# Nanobody design against a Haloferax sulfurifontis cupin

Target, a cupin type-2 domain-containing protein from Haloferax sulfurifontis: MVEHAALADLPPVMHASVFETDRPKTVRLRLEAGDEVPAHSHPGFDIVFHVVDGRMELTLDGETHEVAAGELMRFGGDRDISPRAPVDCSAVLVFAPTADD

Starting nanobody: QVQLQESGGGLVQAGGSLRLSCAASGRTYSIYAMGWFRQAPGKEREFVAAIEWSSGSTKYVDSVKGRFTISRDNSKNTVYLEMNSLKPEDTAVYYCGAIVVPTFDISDESKYNYWGQGTQVTVSS

Here is the predicted structure of the unmutated complex.
């Protein structure tokens, strides 16, 4: 099955599922200036974090990275993850299961 | 912060129906999913039903499928649990919970960031 989505059509909530499938799970994160997502983790997954608009401050295990529009980061989900918005911003997150033998 | 308030519990005869409500307030924009759990006397709290906020996707424990329906009203930041064909084993305190981060298994109690105080449901024979 092929799914197709436009980010502009997603509801104005912080986390919106982009596709119905969870393989891979794809989420649009939308933050207003001053927002932050509480620290959390996704063990068993690798995450591609693609900032689409604005910029985000992404804290991973207490270390903060600035990610601007057009930039991506890839990191393991076993970390404590906390995005923060210095400005209105959005990102697309793809959650890829880590391989098991 | 998200605050949750359950309502609609009470005493009902077996075979009867109740509708529980859970109103969310505070940073409701951040809600990813909401769900219902229940705890009967002497038992561990167990998953009942949950709904993903953006998609409306639902999950139920097998023992309530066909009898309970979870739904949401995004304009009121409220989830509902319609409970039909109630049985004495449905007697419990029902808790509403909310997840505010992306989550694969919305039945996983450990993913819930916020909880209400609970509402008692008692089903008499």
């Amino acid at each position: 099955m092929v799914e197709h989505a436009a980010l502009a059509d997603l509801p104005p909530v912080m986390h919106a599922s982009v596709f119905e499938t969870d393989r891979p799970k794809t989420v649009r994160l939308r933050l207003e200036a001053g927002d932050e997502v509480p620290a959390h983790s996704h063990p068993g997954f690798d995450i591609v974090f693609h900032v689409v608009d604005g910029r985000m401050e992404l804290t991973l295990d207490g270390e903060t990275h600035e990610v601007a529009a057009g930039e991506l980061m890839r990191f393991g989900g076993d970390r404590d993850i906390s995005p923060r918005a210095p400005v209105d911003c959005s990102a697309v997150l793809v959650f890829a299961p880590t391989a098991d033998d | 912060q998200v605050q949750l308030q359950e309502s609609g519990g009470g005493l009902v005869q077996a075979g009867g129906s109740l509708r529980l409500s859970c109103a969310a307030s505070g940073r409701t924009y951040s809600i990813y999913a909401m769900g219902w759990f229940r705890q009967a006397p002497g038992k561990e709290r167990e998953f009942v039903a949950a709904i993903e906020w953006s998609s409306g996707s639902t999950k139920y424990v097998d023992s309530v499928k066909g009898r309970f329906t979870i739904s949401r009203d995004n304009s009121k930041n409220t989830v509902y649990l319609e409970m039909n064909s109630l049985k004495p084993e449905d007697t419990a305190v029902y808790y509403c919970g909310a997840i505010v981060v992306p989550t694969f298994d919305i039945s996983d109690e450990s993913k819930y960031n916020y909880w209400g105080q609970g509402t008692q449901v008692t089903v008499s024979s």

Numbering runs sequentially along each chain, with no antibody scheme. The nanobody's CDR1 lies along target residues Pro12 to Met14 and reaches target Arg30 and Asp35, while CDR2 meets target Ala16 and Ser17. CDR3 covers a patch formed by target His15, Lys25, Val27, His40, Phe45 and Phe95.

All structures and binding effects here are computed by a model, not measured. Each mutant is made from and compared with the reference, the best design so far, which is initially the starting nanobody. Residues belong to the nanobody unless labelled as the target's.

## CDR1 and its neighbouring loops

The first mutant combines S30T and T103D. Ser30 in CDR1 rests against target Met14, and Thr103 in CDR3 only grazes target Lys25. Predicted affinity is essentially unchanged, so the reference stays. Thr30 keeps the Met14 contact and Asp103 forms no salt bridge, while Pro102 loses touch with target Phe95 at no evident cost.

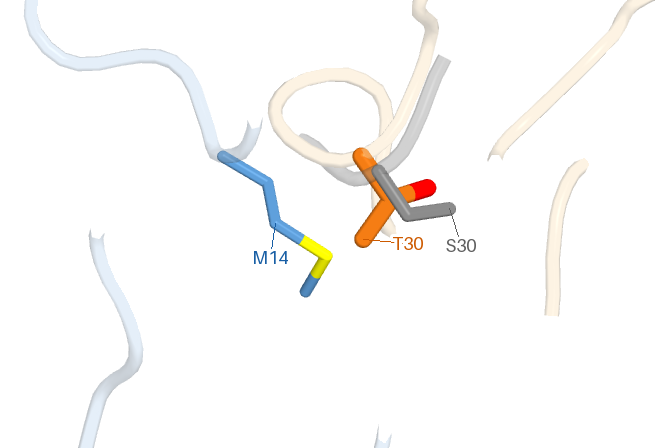
S30T beside target Met14, with the old side chain in gray, the new one in orange and target residues in blue. Throughout, dashed lines are the polar contacts of just the one model drawn; the description keeps to bonds found in a majority of the models.

Y29F and F104G alter two aromatic residues. Tyr29 in CDR1 packs against target Pro12, Val13 and Met14, pairs its backbone with that of Met14, and hydrogen-bonds to both the backbone and side chain of target Arg30. Phe104 in CDR3 sits against target Lys25, Phe45 and Phe95. Predicted affinity decreases sharply, and the model cannot place the nanobody reliably. Losing the hydroxyl, the phenyl ring or both could be responsible.

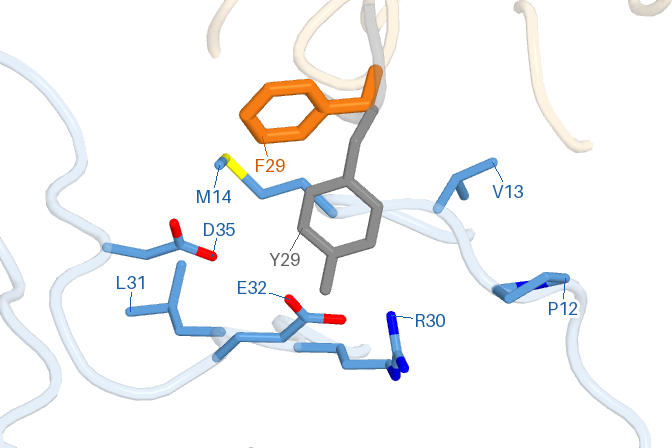
Y29F with target Pro12, Val13, Met14 and Arg30.

T103A shortens the threonine that brushes target Lys25. The change is predicted to be tolerated, without displacing the reference. Alanine is just as peripheral, suggesting that this side chain contributes little.

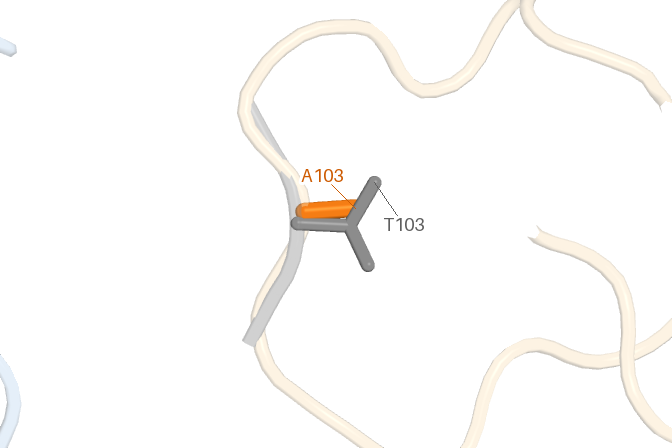
T103A, with no target residue near enough to be shown.

Y29I replaces the tyrosine bridging target Met14 and Arg30, alongside K111H at a CDR3 position with no stable contact. The pair is predicted to be damaging. Ile29 retains the backbone pairing but packs only against target Val13 and loses the Arg30 bonds. Since His111 also stays unengaged, position 29 is the likelier cause.

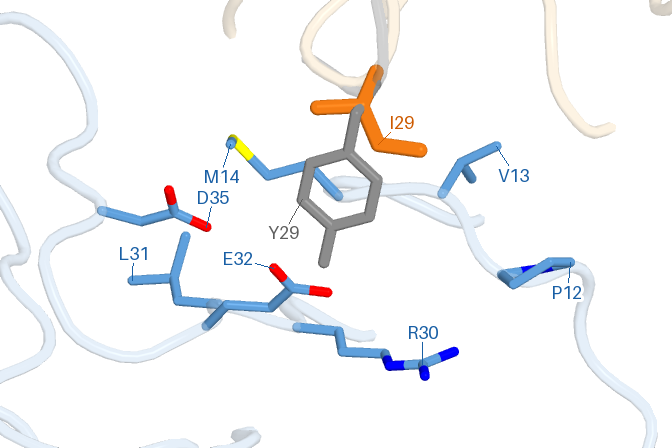
Y29I with target Pro12, Val13, Met14 and Arg30.

The next mutant carries S54G and P102R. Ser54 in CDR2 touches target Ala16 and hydrogen-bonds to the backbone of target Ser17, while Pro102 in CDR3 nestles against target His15, Val27 and Phe95. There is a large decrease in predicted affinity, and no dependable binding mode emerges. Arginine may fit poorly in a largely nonpolar patch next to target Lys25, but the loss of the serine hydroxyl could also matter.

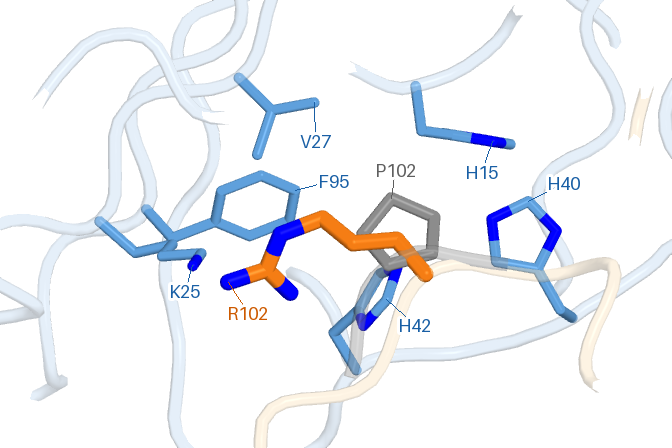
P102R with target His15, Lys25, Val27 and Phe95.

R27K and S30L both fall in CDR1, where Arg27 forms a salt bridge with target Asp35 and Ser30 meets target Met14. Predicted affinity decreases. Lys27 keeps the charge but finds no steady partner, Leu30 still touches Met14, and Glu52 in CDR2 gains a salt bridge with target Lys25. The lost Asp35 contact and the extra bulk at position 30 are both plausible causes.

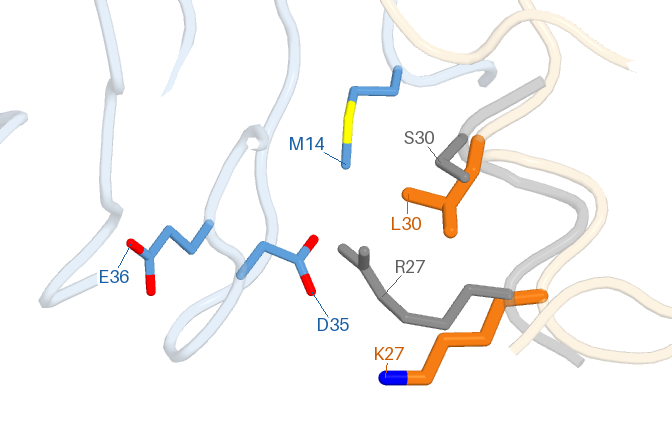
R27K and S30L with target Met14, Asp35 and Glu36.

Y29M and S54M put methionine in place of the residues that hydrogen-bond to target Arg30 and Ser17. This combination is predicted to be damaging. Met29 keeps the backbone pairing and touches target Pro12 and Val13, while Met54 lies against target Pro11 and Val13. The Arg30 bonds disappear, as do the bonds from positions 52 and 54 to Ser17. Nonpolar packing and a new bond from Lys111 to the backbone of target Ser41 apparently cannot compensate.

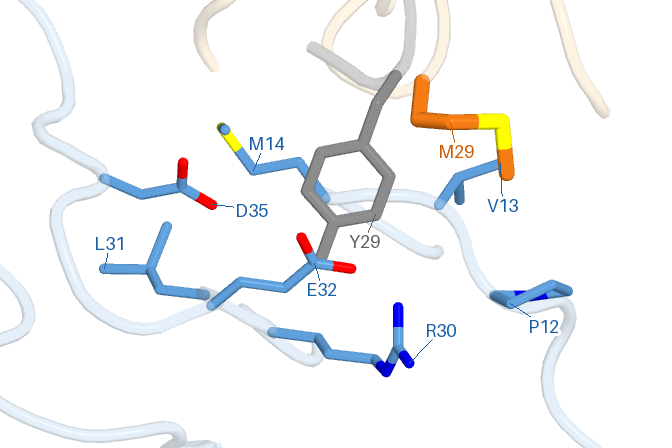
Y29M with target Pro12, Val13, Met14 and Arg30.

## CDR3 and the patch around target Phe95

P102F enlarges the residue against target His15, Val27 and Phe95, while F104L shrinks the one against target Lys25, Phe45 and Phe95. Together they decrease predicted affinity. Phe102 adds contacts with target Lys25 and His42, but Leu104 no longer reaches Phe95. Tyr32 in CDR1 trades its hydrogen bond to Lys25 for packing against target His15, and Glu52 pairs with the lysine. The new ring may crowd the patch, though the two changes cannot be separated here.

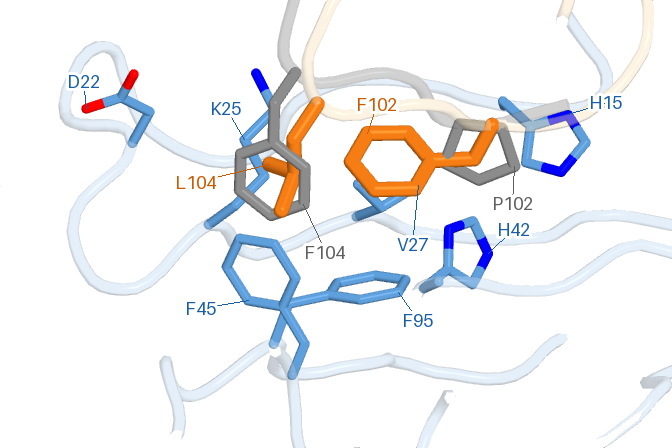
P102F and F104L with target His15, Lys25, Val27, His42, Phe45 and Phe95.

F104G, now alone, removes the ring lying against target Lys25, Phe45 and Phe95. It is predicted to be severely damaging. Glycine merely skims target Asp22. Tyr32 and Glu52 make new contacts with Lys25, and Pro102 with target His42, but these probably cannot replace the hydrophobic packing lost at position 104.

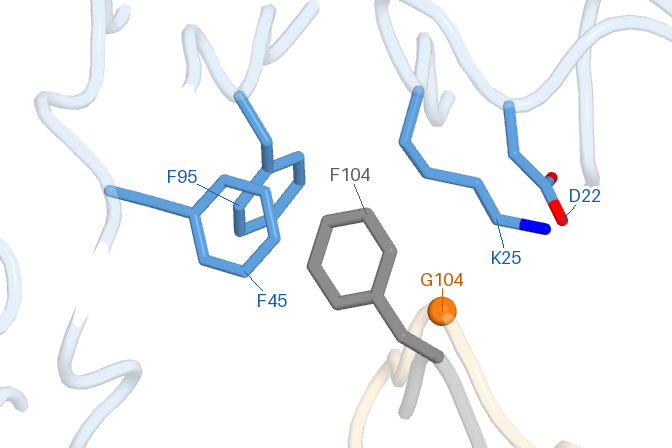
F104G with target Asp22, Lys25, Phe45 and Phe95.

Y29I returns with P102L, altering the tyrosine bonded to target Arg30 and the proline against target His15, Val27 and Phe95. Predicted affinity decreases steeply. Ile29 again lacks the Arg30 bonds, whereas Leu102 keeps proline's partners and adds target His42. Tyr32, Glu52 and Val101 also gain contacts. The loss exceeds that of the earlier Y29I mutant, which the contacts do not explain; proline's rigidity may help shape the loop.

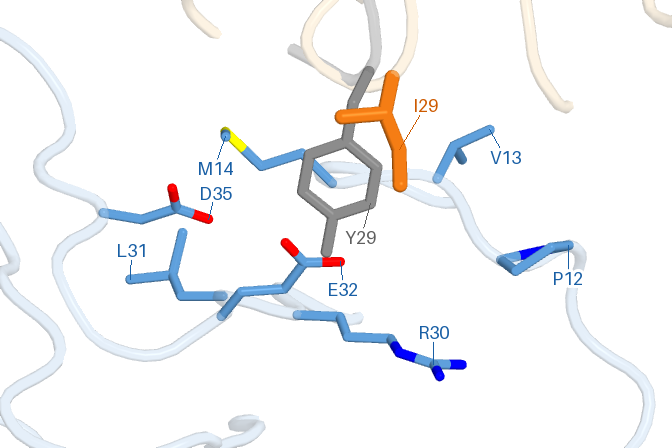
Y29I with target Pro12, Val13, Met14 and Arg30.

## The loops flanking target Met14 and His15

R27H and Y32A replace two CDR1 residues, the arginine salt-bridged to target Asp35 and the tyrosine hydrogen-bonded to target Lys25. Predicted affinity increases, and this mutant becomes the reference, so both changes carry forward. His27 hydrogen-bonds to Asp35, and Ala32 packs against target His15. Ser30 and Val100 gain backbone hydrogen bonds to His15, and Val101 reaches target Val37. Removing the bulky tyrosine may let the loops settle closer, but neither change is tested alone.

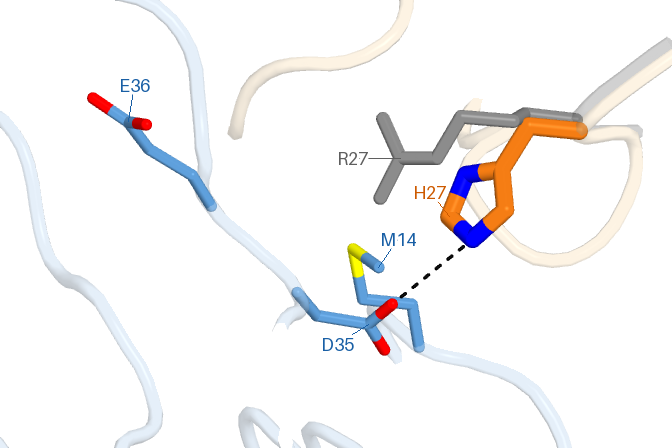
R27H with target Met14, Asp35 and Glu36.

Y29F by itself removes only the hydroxyl from the tyrosine that packs against target Val13 and Met14 and bonds to target Arg30. The change is predicted to be damaging. Phe29 keeps the backbone pairing and adds packing with target Pro12 and Arg30, yet both Arg30 hydrogen bonds are gone. The hydroxyl therefore seems worth more than the extra packing.

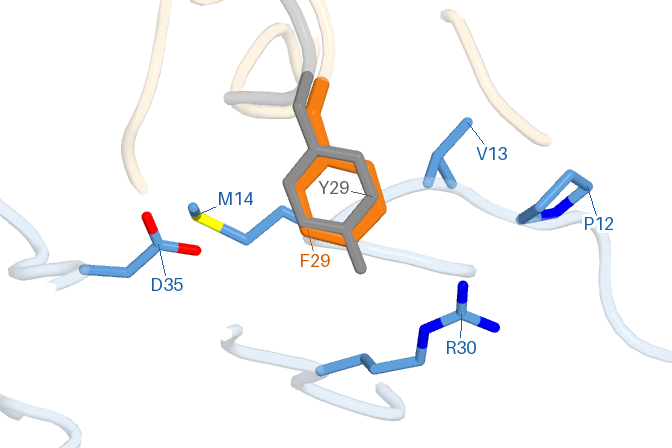
Y29F with target Pro12, Val13, Met14, Arg30 and Asp35.

V101R alters the CDR3 valine tucked against target Val37, Pro38 and His40. Predicted affinity decreases greatly, and the nanobody's placement becomes uncertain. A long, charged side chain is probably hard to accommodate against this mostly nonpolar loop.

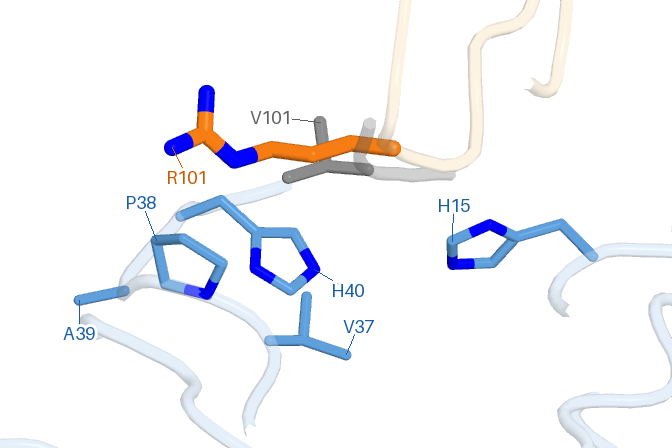
V101R with target His15, Val37, Pro38 and His40.

S30L is next tested alone, at a serine that touches target Met14 and now bonds through its backbone to target His15. It is predicted to be highly damaging, and the model finds no convincing complex. Given that threonine is accepted in the first mutant, leucine may simply be too large here.

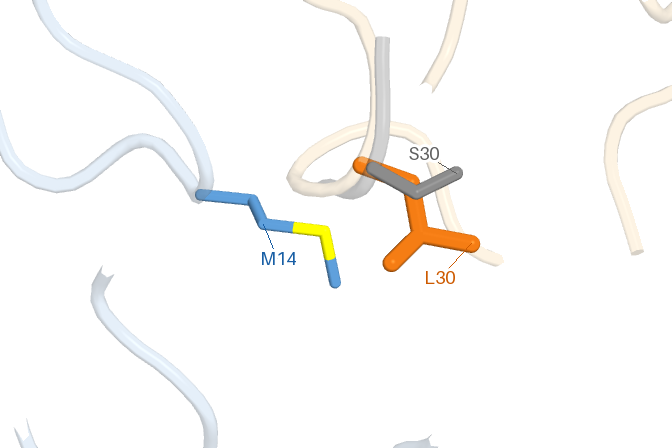
S30L beside target Met14.

Y29H offers a smaller polar ring in place of the tyrosine spanning target Val13, Met14 and Arg30. The result is a decrease in predicted affinity. His29 keeps both Met14 interactions and hydrogen-bonds to target Asp35, but loses Val13 and Arg30. It is probably too short to reach where tyrosine's hydroxyl does.

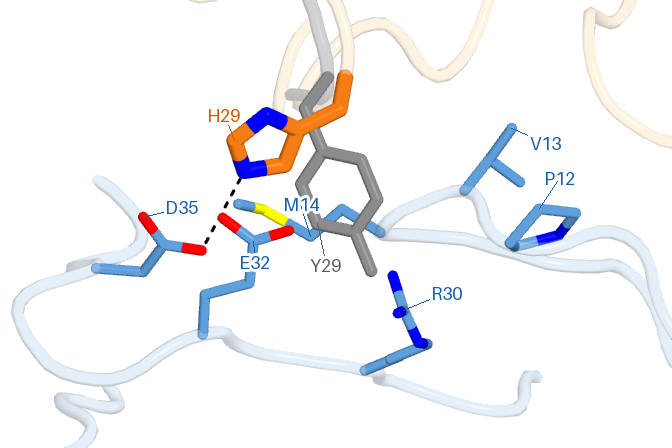
Y29H with target Val13, Met14, Arg30 and Asp35.

I31Y changes a CDR1 residue in glancing contact with target His15, and P102Q changes the proline now against target His15, His40 and Phe95. The predicted damage is large, with no reliable docking arrangement. Tyrosine could crowd His15, and glutamine could loosen CDR3 or bury a polar group; their shares are unknown.

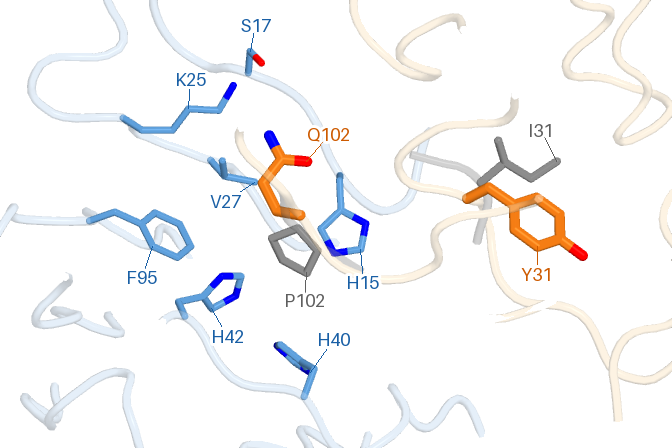
I31Y and P102Q with target His15, Ser17, His40 and Phe95.

## Contacts near target Ser17 and Phe45

S54N replaces the serine against target Ala16 and Ser17, and F104L the phenylalanine now against target Lys25, His42, Phe45 and Phe95. Predicted affinity decreases. Leu104 keeps all those partners, but Asn54 gives up its position's contacts for target Val13, and Tyr29 loses its backbone pairing with target Met14. This pattern points toward the asparagine.

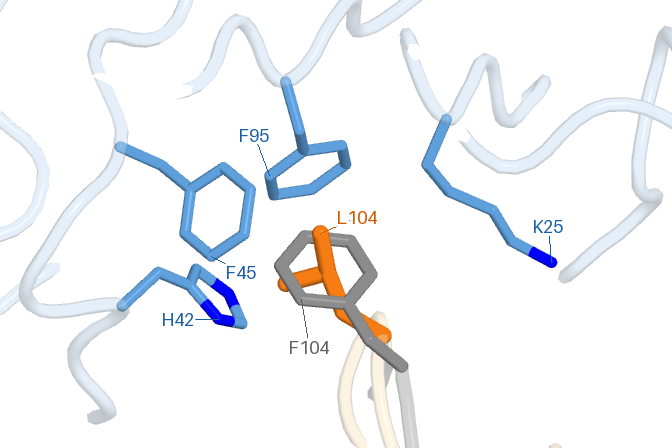
F104L with target Lys25, His42, Phe45 and Phe95.

F104L alone changes the same ring against target Lys25, His42, Phe45 and Phe95, leaving Ser54 intact. It is predicted to be advantageous and becomes the reference. Leucine touches the same residues, so the contacts do not explain the gain, though its smaller, branched shape may fit more comfortably. The comparison also attributes the previous mutant's loss to S54N.

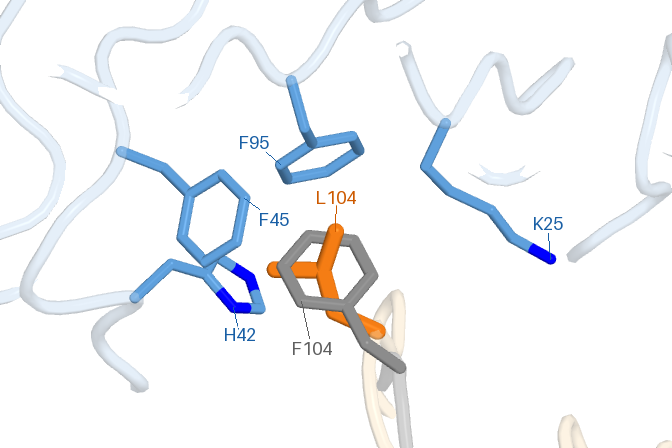
F104L on its own, with target Lys25, His42, Phe45 and Phe95.

## What the target favors

The best design carries R27H, Y32A and F104L: QVQLQESGGGLVQAGGSLRLSCAASGHTYSIAAMGWFRQAPGKEREFVAAIEWSSGSTKYVDSVKGRFTISRDNSKNTVYLEMNSLKPEDTAVYYCGAIVVPTLDISDESKYNYWGQGTQVTVSS

Its interface is confidently modelled, and its predicted affinity is far higher than that of the starting nanobody.

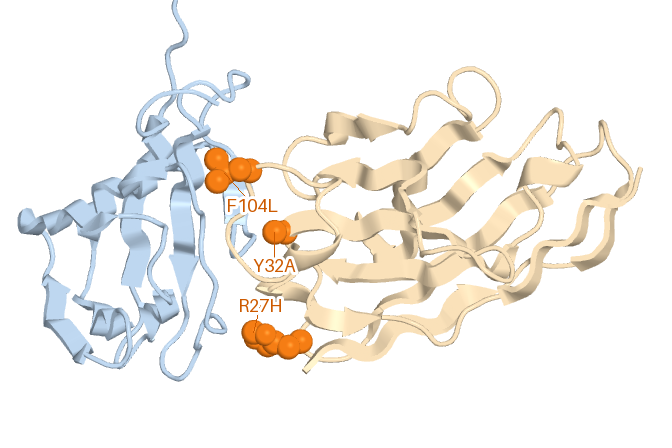
The final complex, with the target in pale blue, the nanobody in pale orange and the changed side chains as orange spheres.

In CDR1, the predictions favor tyrosine at position 29, whose hydroxyl can reach target Arg30; even phenylalanine and histidine fall short. Position 30 suits serine or threonine rather than leucine. His27 and Ala32 are favored as a pair, with backbone bonds forming to target His15. In CDR2, the best design keeps Ser54 against target Ala16 and Ser17, where asparagine is disfavored, and Glu52 bonded to target Ser17 and Lys25.

In CDR3, the predictions favor compact nonpolar side chains: valine at 101, proline at 102 and leucine at 104. Every mutant that replaces Pro102 fares worse, although each carries a second change. Position 103 accepts alanine or aspartate with no predicted gain. The changes to avoid are arginine at 101, glycine at 104, and those that trade the hydrogen bonds to target Arg30 or Ser17 for extra packing.